# A nanobody against the UPF0235 protein ISR53_10505

The surface this nanobody covers on ISR53_10505, a UPF0235 protein from Rhodospirillales, comprises one face of the C-terminal helix, the neighbouring strands and the loops at both ends of the chain. The binder reaches it with all three complementarity-determining regions (CDRs). Every structure and binding effect described here is computed, and none is measured.

Target sequence: MSPCSPFSGVQGGVRVRLRLNPKASANRISGLTTDPDGNAVLKATVTAVPEDGKANAALIKMLAREWKLAKSGFDIIHGATGQNKTVFVAGGTEQLLKKLQNWASHKLGNETS

Starting binder sequence: QVQLVESGGGLVQAGGSLRLSCAASGRTRFLSSMGWFRQAQGKEREFVATIRLSDGSTYYTNSVKGRFTISRDDATNTVYLQMNSLKPEDTAIYYCAAALVNLGNYVPDPSLYVYWGQGTQVTVSS

Backbone model:
Amino acid sequence: MSPCSPFSGVQGGVRVRLRLNPKASANRISGLTTDPDGNAVLKATVTAVPEDGKANAALIKMLAREWKLAKSGFDIIHGATGQNKTVFVAGGTEQLLKKLQNWASHKLGNETS
Amino acid sequence: QVQLVESGGGLVQAGGSLRLSCAASGRTRFLSSMGWFRQAQGKEREFVATIRLSDGSTYYTNSVKGRFTISRDDATNTVYLQMNSLKPEDTAIYYCAAALVNLGNYVPDPSLYVYWGQGTQVTVSS
């Protein structure tokens, strides 16, 4: 019923669950959505093909730009070859959670307007 | 956007009970946790209780354990705080709060809650 948030603090950073659609018409972060099990995930698209890590690299570039963080702090820790992924973002856990929560709150507001 | 509206505050004698309600409206499906903070006059806002909406797990500050119970009604997007055995030191404005992230060890940190209600006064007389 209520979704588990895609944003979780861990030692040394934050984990973000997401669904990536490669070979799309645009690079876009589409906001929060729910999967069939009712869990919240971040939905994203990239134009890059899913081969040789290209979609993953495009995803990391887009997230780093969106959140104004260095790409070197990002790692795909689950789902490297699938659409459902977990991305690790290195940094101060509390500071990152605040940053991503504020971003998410604005993303939901912007989506409705 | 999410709005939180508290109700149920009031004046009660020490030893008495009150039940606070917090109704959430708007885009509530992505809320991860809802809870209660309180602020007594001249003091900083302090954590009272939180419920994680995905699994119903609850957390309480030590001074209210055994006396307060947080619960939820998913059908109405409402969270309740049942306050029993009230003491004068429970007097405060009680605020409902909600988060979009999994709080983990940060449950007591008000800065990790992004939505807040306007507050409801609870006054416990001796």
């Amino acid at each position: 019923m209520s979704p588990c948030s895609p944003f979780s603090g861990v030692q040394g950073g934050v984990r973000v669950r997401l669904r990536l659609n490669p070979k799309a018409s645009a690079n876009r972060i589409s906001g929060l959505t729910t999967d069939p099990d009712g869990n919240a995930v971040l939905k994203a698209t990239v134009t890059a093909v899913p081969e040789d890590g290209k979609a993953n690299a495009a995803l990391i570039k887009m997230l780093a730009r969106e959140w104004k963080l260095a790409k070197s702090g990002f790692d795909i820790i689950h789902g490297a070859t699938g659409q459902n992924k977990t991305v690790f973002v290195a940094g101060g856990t509390e500071q990152l959670l605040k940053k991503l929560q504020n971003w998410a709150s604005h993303k939901l507001g912007n989506e409705t307007s | 956007q999410v709005q939180l509206v508290e109700s149920g505050g009031g004046l009660v004698q020490a030893g008495g009970s009150l039940r606070l309600s917090c109704a959430a409206s708007g885009r509530t499906r992505f809320l991860s946790s809802m809870g209660w903070f309180r602020q007594a006059q001249g003091k900083e806002r302090e954590f009272v209780a939180t419920i994680r909406l995905s699994d119903g797990s609850t957390y309480y500050t030590n001074s209210v354990k055994g006396r307060f119970t947080i619960s939820r009604d998913d059908a109405t997007n409402t969270v309740y705080l049942q306050m029993n055995s009230l003491k004068p030191e429970d007097t405060a404005i009680y605020y409902c709060a909600a988060a979009l992230v999994n709080l983990g060890n940060y449950v007591p940190d008000p800065s990790l809650y992004v939505y807040w209600g306007q507050g409801t006064q609870v006054t416990v007389s001796s």

Residues are numbered sequentially along each chain, without an antibody numbering scheme. Each variant is made from, and compared with, the best design so far, called the parent sequence.

## 1. D109N

Introducing D109N is predicted to raise binding. In CDR3, the binder's Asp109 lies close to the target's Glu94, bringing like charges together. Asparagine is similar in size but neutral, and hydrogen-bonds to that glutamate. Replacing repulsion with attraction probably outweighs the loss of a hydrogen bond from binder Asn102 to the backbone of target Phe7. The mutation is kept.

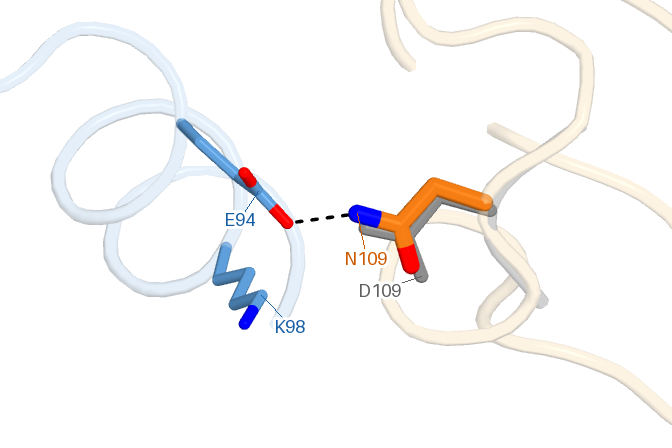
D109N beside target Glu94 and Lys98, with the old side chain in gray, the new one in orange and target residues in blue. Here and below, any dashes link polar atoms that lie close in one sampled model; the description keeps to bonds found in a majority of the models.

## 2. R52S, A99V and V114L

With R52S, A99V and V114L, the binder is expected to hold the target more firmly. Position 52, in CDR2, has no lasting target contact before or after. In CDR3, Val99 rests against target Gln101, which alanine only grazed, while Leu114 keeps valine's contact with Gln101 but gives up target Ser105.

Among other adjustments, binder Asn102 gains a backbone hydrogen bond with target Gly9. Fuller nonpolar packing around Gln101 may help, but this variant cannot apportion the credit. All three mutations are carried forward.

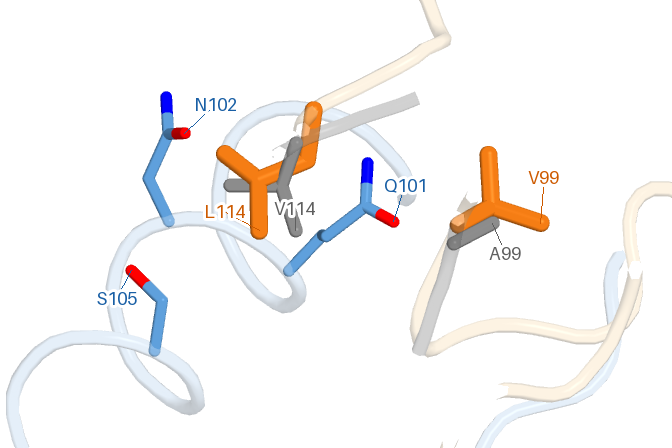
V114L and A99V with target Gln101, Asn102 and Ser105.

## 3. R27H

Predicted binding after R27H is better than that of the parent sequence. In CDR1, Arg27 lies against target Leu108 and Thr112, hydrogen-bonding to the latter. Histidine retains only the Leu108 contact, while binder Leu31 gains a backbone hydrogen bond to target Ser2. The compact ring may let the loop settle differently, though the contacts do not fully explain the gain. His27 is retained.

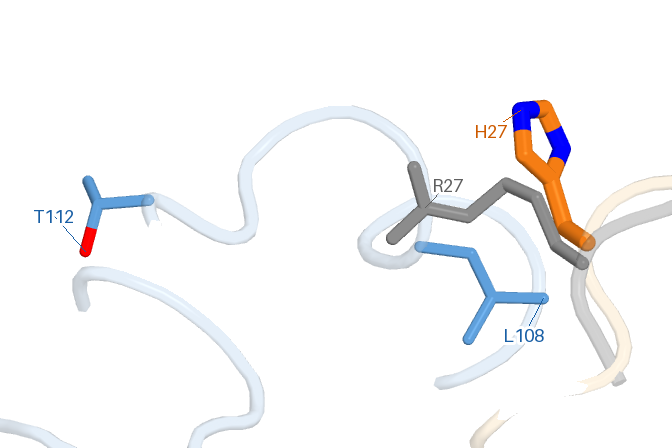
R27H with target Leu108 and Thr112.

## 4. F30L

The F30L variant is modelled as a weaker binder than the parent sequence. The Phe30 ring in CDR1 spans target Pro3, Leu32, Thr33, Ala40, Leu108 and Glu111, whereas leucine reaches only Leu32 and Leu108. Neighbouring binder residues 27, 29 and 31 also lose contacts. Hydrophobicity alone seems insufficient for a site this broad, and Phe30 stays.

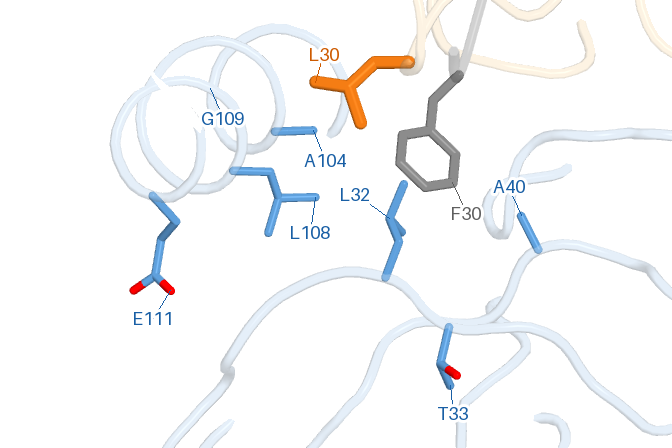
F30L among target Leu32, Thr33, Ala40, Leu108 and Glu111.

## 5. L112K

For L112K, the prediction is much poorer binding. Leu112 of CDR3 lies against target Glu94 and Lys98, and its backbone hydrogen-bonds to target Gln101. The variant cannot be placed reliably on the target, so its contacts are unknown. Lysine might in principle pair with Glu94, but it also brings positive charge toward Lys98 and gives up leucine's branched nonpolar surface. The mutation is dropped.

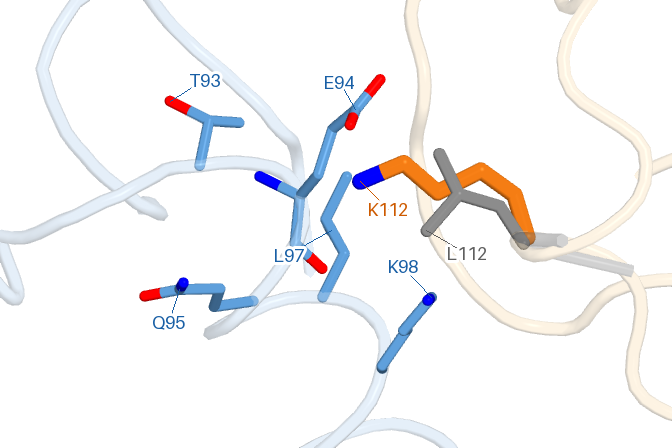
L112K laid onto the parent's pose, with target Glu94, Leu97 and Lys98.

## 6. F30H, L31N and L53Y

Together, F30H, L31N and L53Y appear in the model to hurt binding severely. Of the target residues that Phe30 covers, the more polar His30 keeps only Leu32. Binder Leu31 and Leu53, the latter in CDR2, both hydrogen-bond through their backbones to target Ser2; their replacements merely brush target Cys4. Losses at position 30 and along the target's N-terminus could both contribute and cannot be separated. None of the mutations is kept.

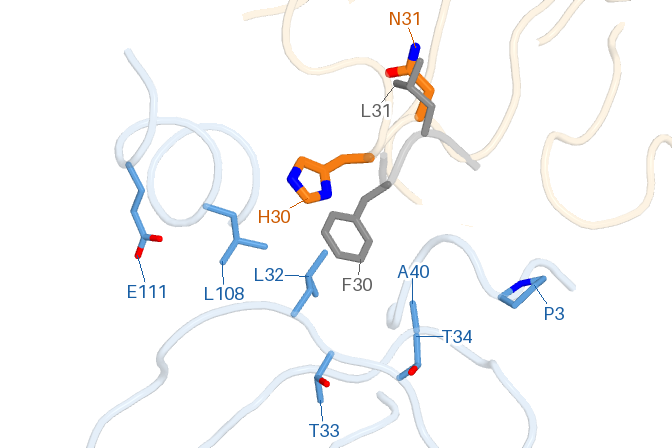
F30H and L31N near target Pro3, Leu32, Thr33, Ala40 and Leu108.

## 7. S54I

Introducing S54I is predicted to lower binding sharply. Serine and isoleucine at this CDR2 position both touch target Cys4. Binder Arg29 gains contact with target Pro3, but in CDR3, Val99 loses target Gln101 and Leu100 loses target Ala104. The bulkier, branched side chain may nudge the binder away from the helix, although these changes hardly explain so large an effect. Ser54 remains.

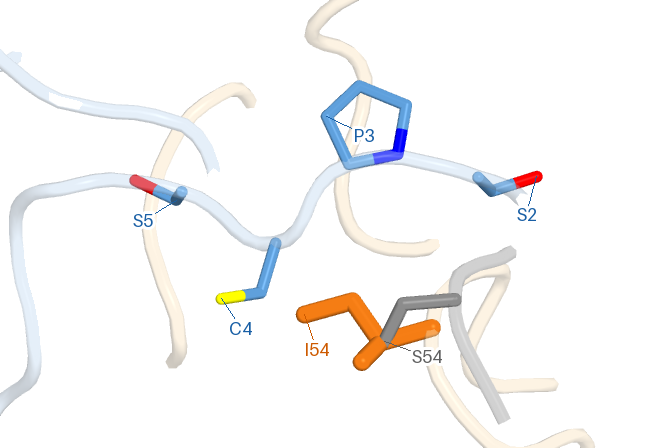
S54I beside target Ser2, Pro3, Cys4 and Ser5.

## 8. Y115N

With Y115N, the binder is expected to hold the target far less firmly. Tyr115 of CDR3 only skims target Ser105 and Leu108, and asparagine makes no persistent contact. Further losses fall in CDR1, where His27, Arg29 and Phe30 part from target Leu108, Thr34 and Pro3, respectively. The tyrosine may therefore act mainly by supporting the binder's loops. It stays in place.

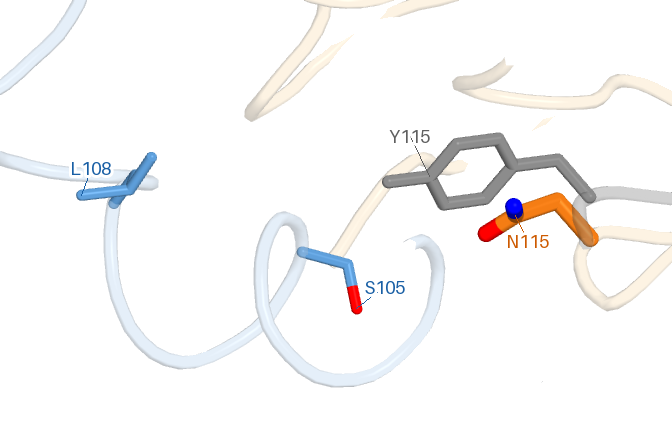
Y115N with target Ser105 and Leu108.

## 9. R29V, V99L and Y115D

Predicted binding after R29V, V99L and Y115D is far worse than that of the parent sequence. In the parent, Arg29 of CDR1 hydrogen-bonds to target Thr34 and forms a salt bridge with target Glu111, neither of which a valine side chain can do. The other mutations enlarge the residue against target Gln101 and remove the ring at position 115. No dependable complex emerges, and no single mutation can be blamed. All are discarded.

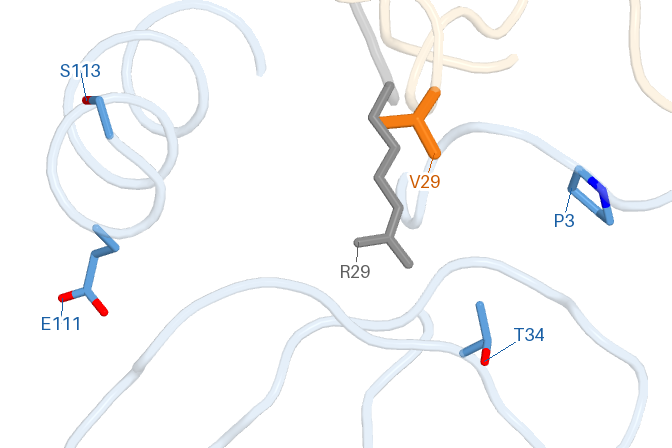
R29V with target Pro3, Thr34, Glu111 and Ser113.

## 10. F30E

The F30E variant is modelled as a much weaker binder than the parent sequence. Glutamate retains only target Leu108 from the ring's broad footprint, the binder shifts on the target, and neighbouring CDR1 contacts disappear. A carboxylate is probably ill suited to a largely nonpolar site bordered by target Glu111. Phe30 is kept.

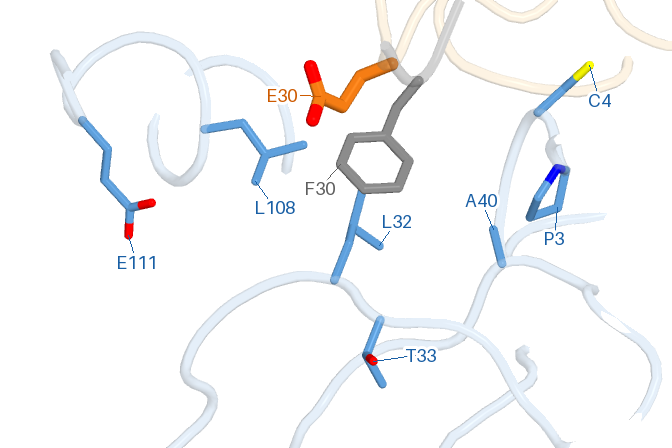
F30E with target Pro3, Leu32, Thr33, Ala40, Leu108 and Glu111.

## 11. S54I, V101N and N109R

For S54I, V101N and N109R combined, the prediction is much poorer binding. In the parent's CDR3, Val101 nestles against target Phe7, Leu97 and Gln101, a mostly hydrophobic setting unlikely to suit asparagine. Arginine replaces the Asn109 that hydrogen-bonds to target Glu94, and isoleucine replaces the serine beside target Cys4. The variant's placement is uncertain. Since S54I alone already fares much worse, neither other mutation can be judged separately. The set is rejected.

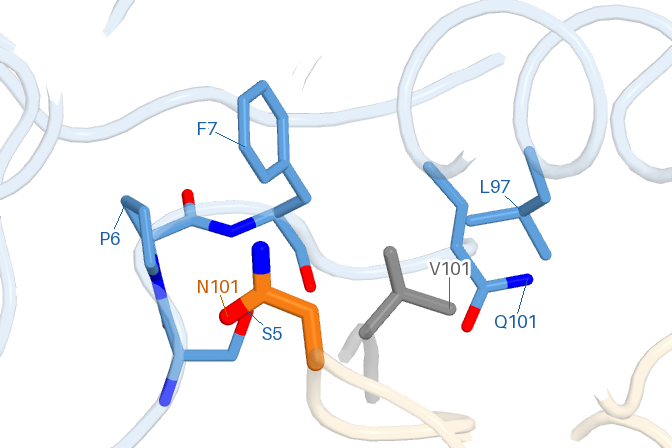
V101N laid onto the parent's pose, with target Phe7, Leu97 and Gln101.

## 12. L100G

In the model, L100G appears to hurt binding severely. Leu100 of CDR3 lies along the target helix against Gln101, Ala104, Ser105 and Leu108, while its backbone hydrogen-bonds to target Ser5 and Gln101. The glycine variant yields no trustworthy arrangement. Removing the side chain presumably leaves a gap and loosens the backbone that makes those bonds. Leu100 stays.

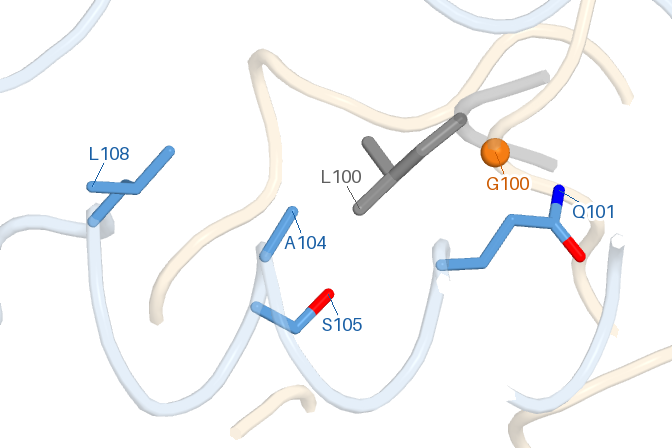
L100G with target Gln101, Ala104, Ser105 and Leu108.

## 13. L114V

Introducing L114V, which restores the starting residue, is predicted to lower binding. Both side chains touch target Gln101. New contacts appear elsewhere, including a hydrogen bond from binder Ser54 to the backbone of target Cys4, but CDR1 loses contacts with target Leu108, Pro3 and Ser2. The longer leucine may seat the binder better. This reversal supports Leu114 in the present background, without settling the roles of Ser52 or Val99. Leucine is retained.

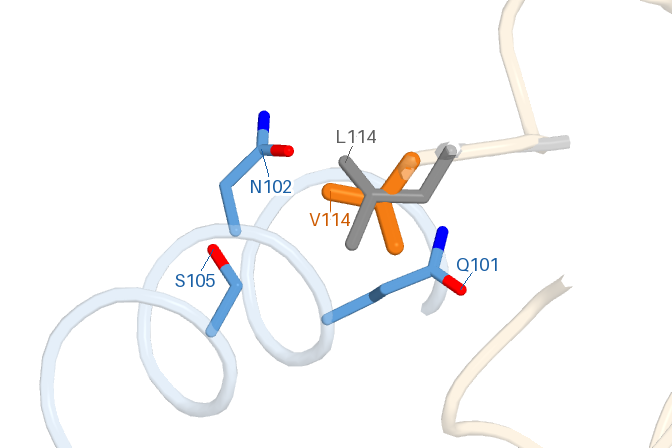
L114V with target Gln101, Asn102 and Ser105.

## 14. Y115V

With Y115V, the binder is expected to hold the target less firmly. Valine loses tyrosine's light touch on target Ser105 and Leu108. Binder His27 parts from Leu108, and binder Leu31 and Asn102 lose hydrogen bonds to target Ser2 and Ser5, respectively. The penalty is smaller than with asparagine, suggesting that a nonpolar side chain partly substitutes for the ring. Tyr115 remains.

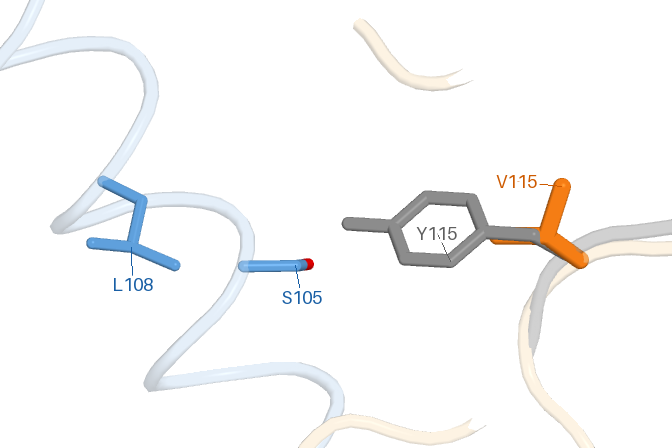
Y115V with target Ser105 and Leu108.

## 15. R29N

Predicted binding after R29N is worse than that of the parent sequence. Arginine's hydrogen bond to target Thr34 and salt bridge with target Glu111 give way to glancing contacts with target Ser2 and Pro3. Binder Leu31 also loses its bond to Ser2. Although polar, asparagine apparently lacks the reach and charge this position calls for. Arg29 is kept.

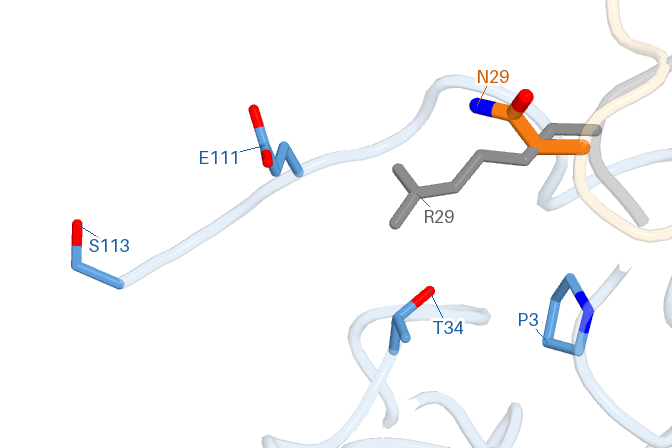
R29N with target Pro3, Thr34, Glu111 and Ser113.

## 16. R29G, G104Q and L112Y

The variant carrying R29G, G104Q and L112Y is modelled as a much weaker binder than the parent sequence. It removes the arginine that pairs with target Glu111, adds a side chain to a CDR3 glycine grazing target Gly9, and substitutes a large ring for the leucine against target Glu94 and Lys98. With no reliable structure, lost charge pairing and crowding remain possible explanations that cannot be told apart. None of these mutations is adopted.

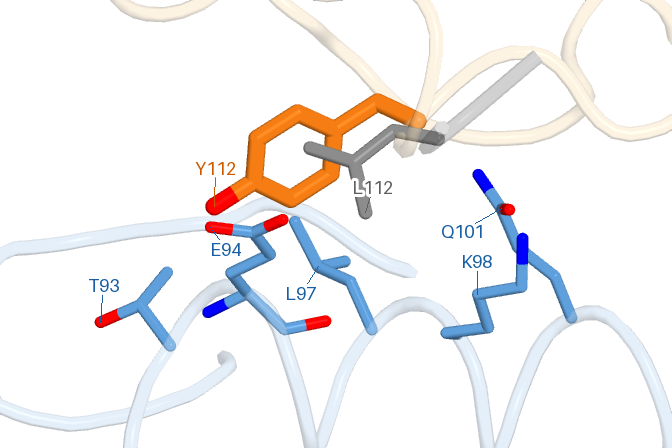
L112Y with target Glu94, Leu97, Lys98 and Gln101.

## What the target asks of a binder

The best design is variant 3, carrying R27H, R52S, A99V, D109N and V114L. It is predicted to bind far better than the starting nanobody, and its interface is modelled with confidence.

Final binder sequence: QVQLVESGGGLVQAGGSLRLSCAASGHTRFLSSMGWFRQAQGKEREFVATISLSDGSTYYTNSVKGRFTISRDDATNTVYLQMNSLKPEDTAIYYCAAVLVNLGNYVPNPSLYLYWGQGTQVTVSS

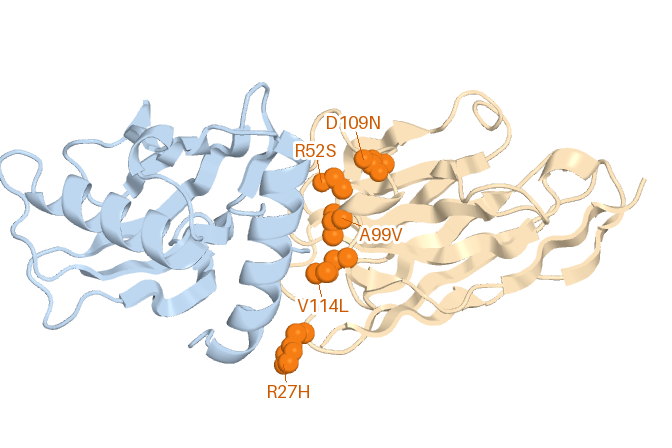
The final complex, with the target in pale blue, the binder in pale orange and side chains that differ from the start as orange spheres.

Along the target helix, the predictions favor aliphatic CDR3 side chains: Leu100 against Ala104 and Leu108, Leu112 against Glu94 and Lys98, and Leu114 against Gln101. Opposite target Glu94, they favor a neutral hydrogen-bond donor, Asn109, over aspartate. Binder Val99 and Val101 add packing, and Asn102 hydrogen-bonds along the target strand from Phe7 to Gly9, though none of these three is tested alone.

In CDR1, the predictions favor a broad aromatic ring at position 30 for the patch around target Leu32 and Leu108, a long positive side chain at 29 for target Thr34 and Glu111, and histidine over arginine at 27. They also favor a small serine at binder position 54 and tyrosine at 115, despite its slight direct contact.

The changes they disfavor are smaller or charged replacements for the binder's Phe30, lysine at 112, glycine at 100, branched bulk at 54, and shortening of the side chains at 29, 114 or 115.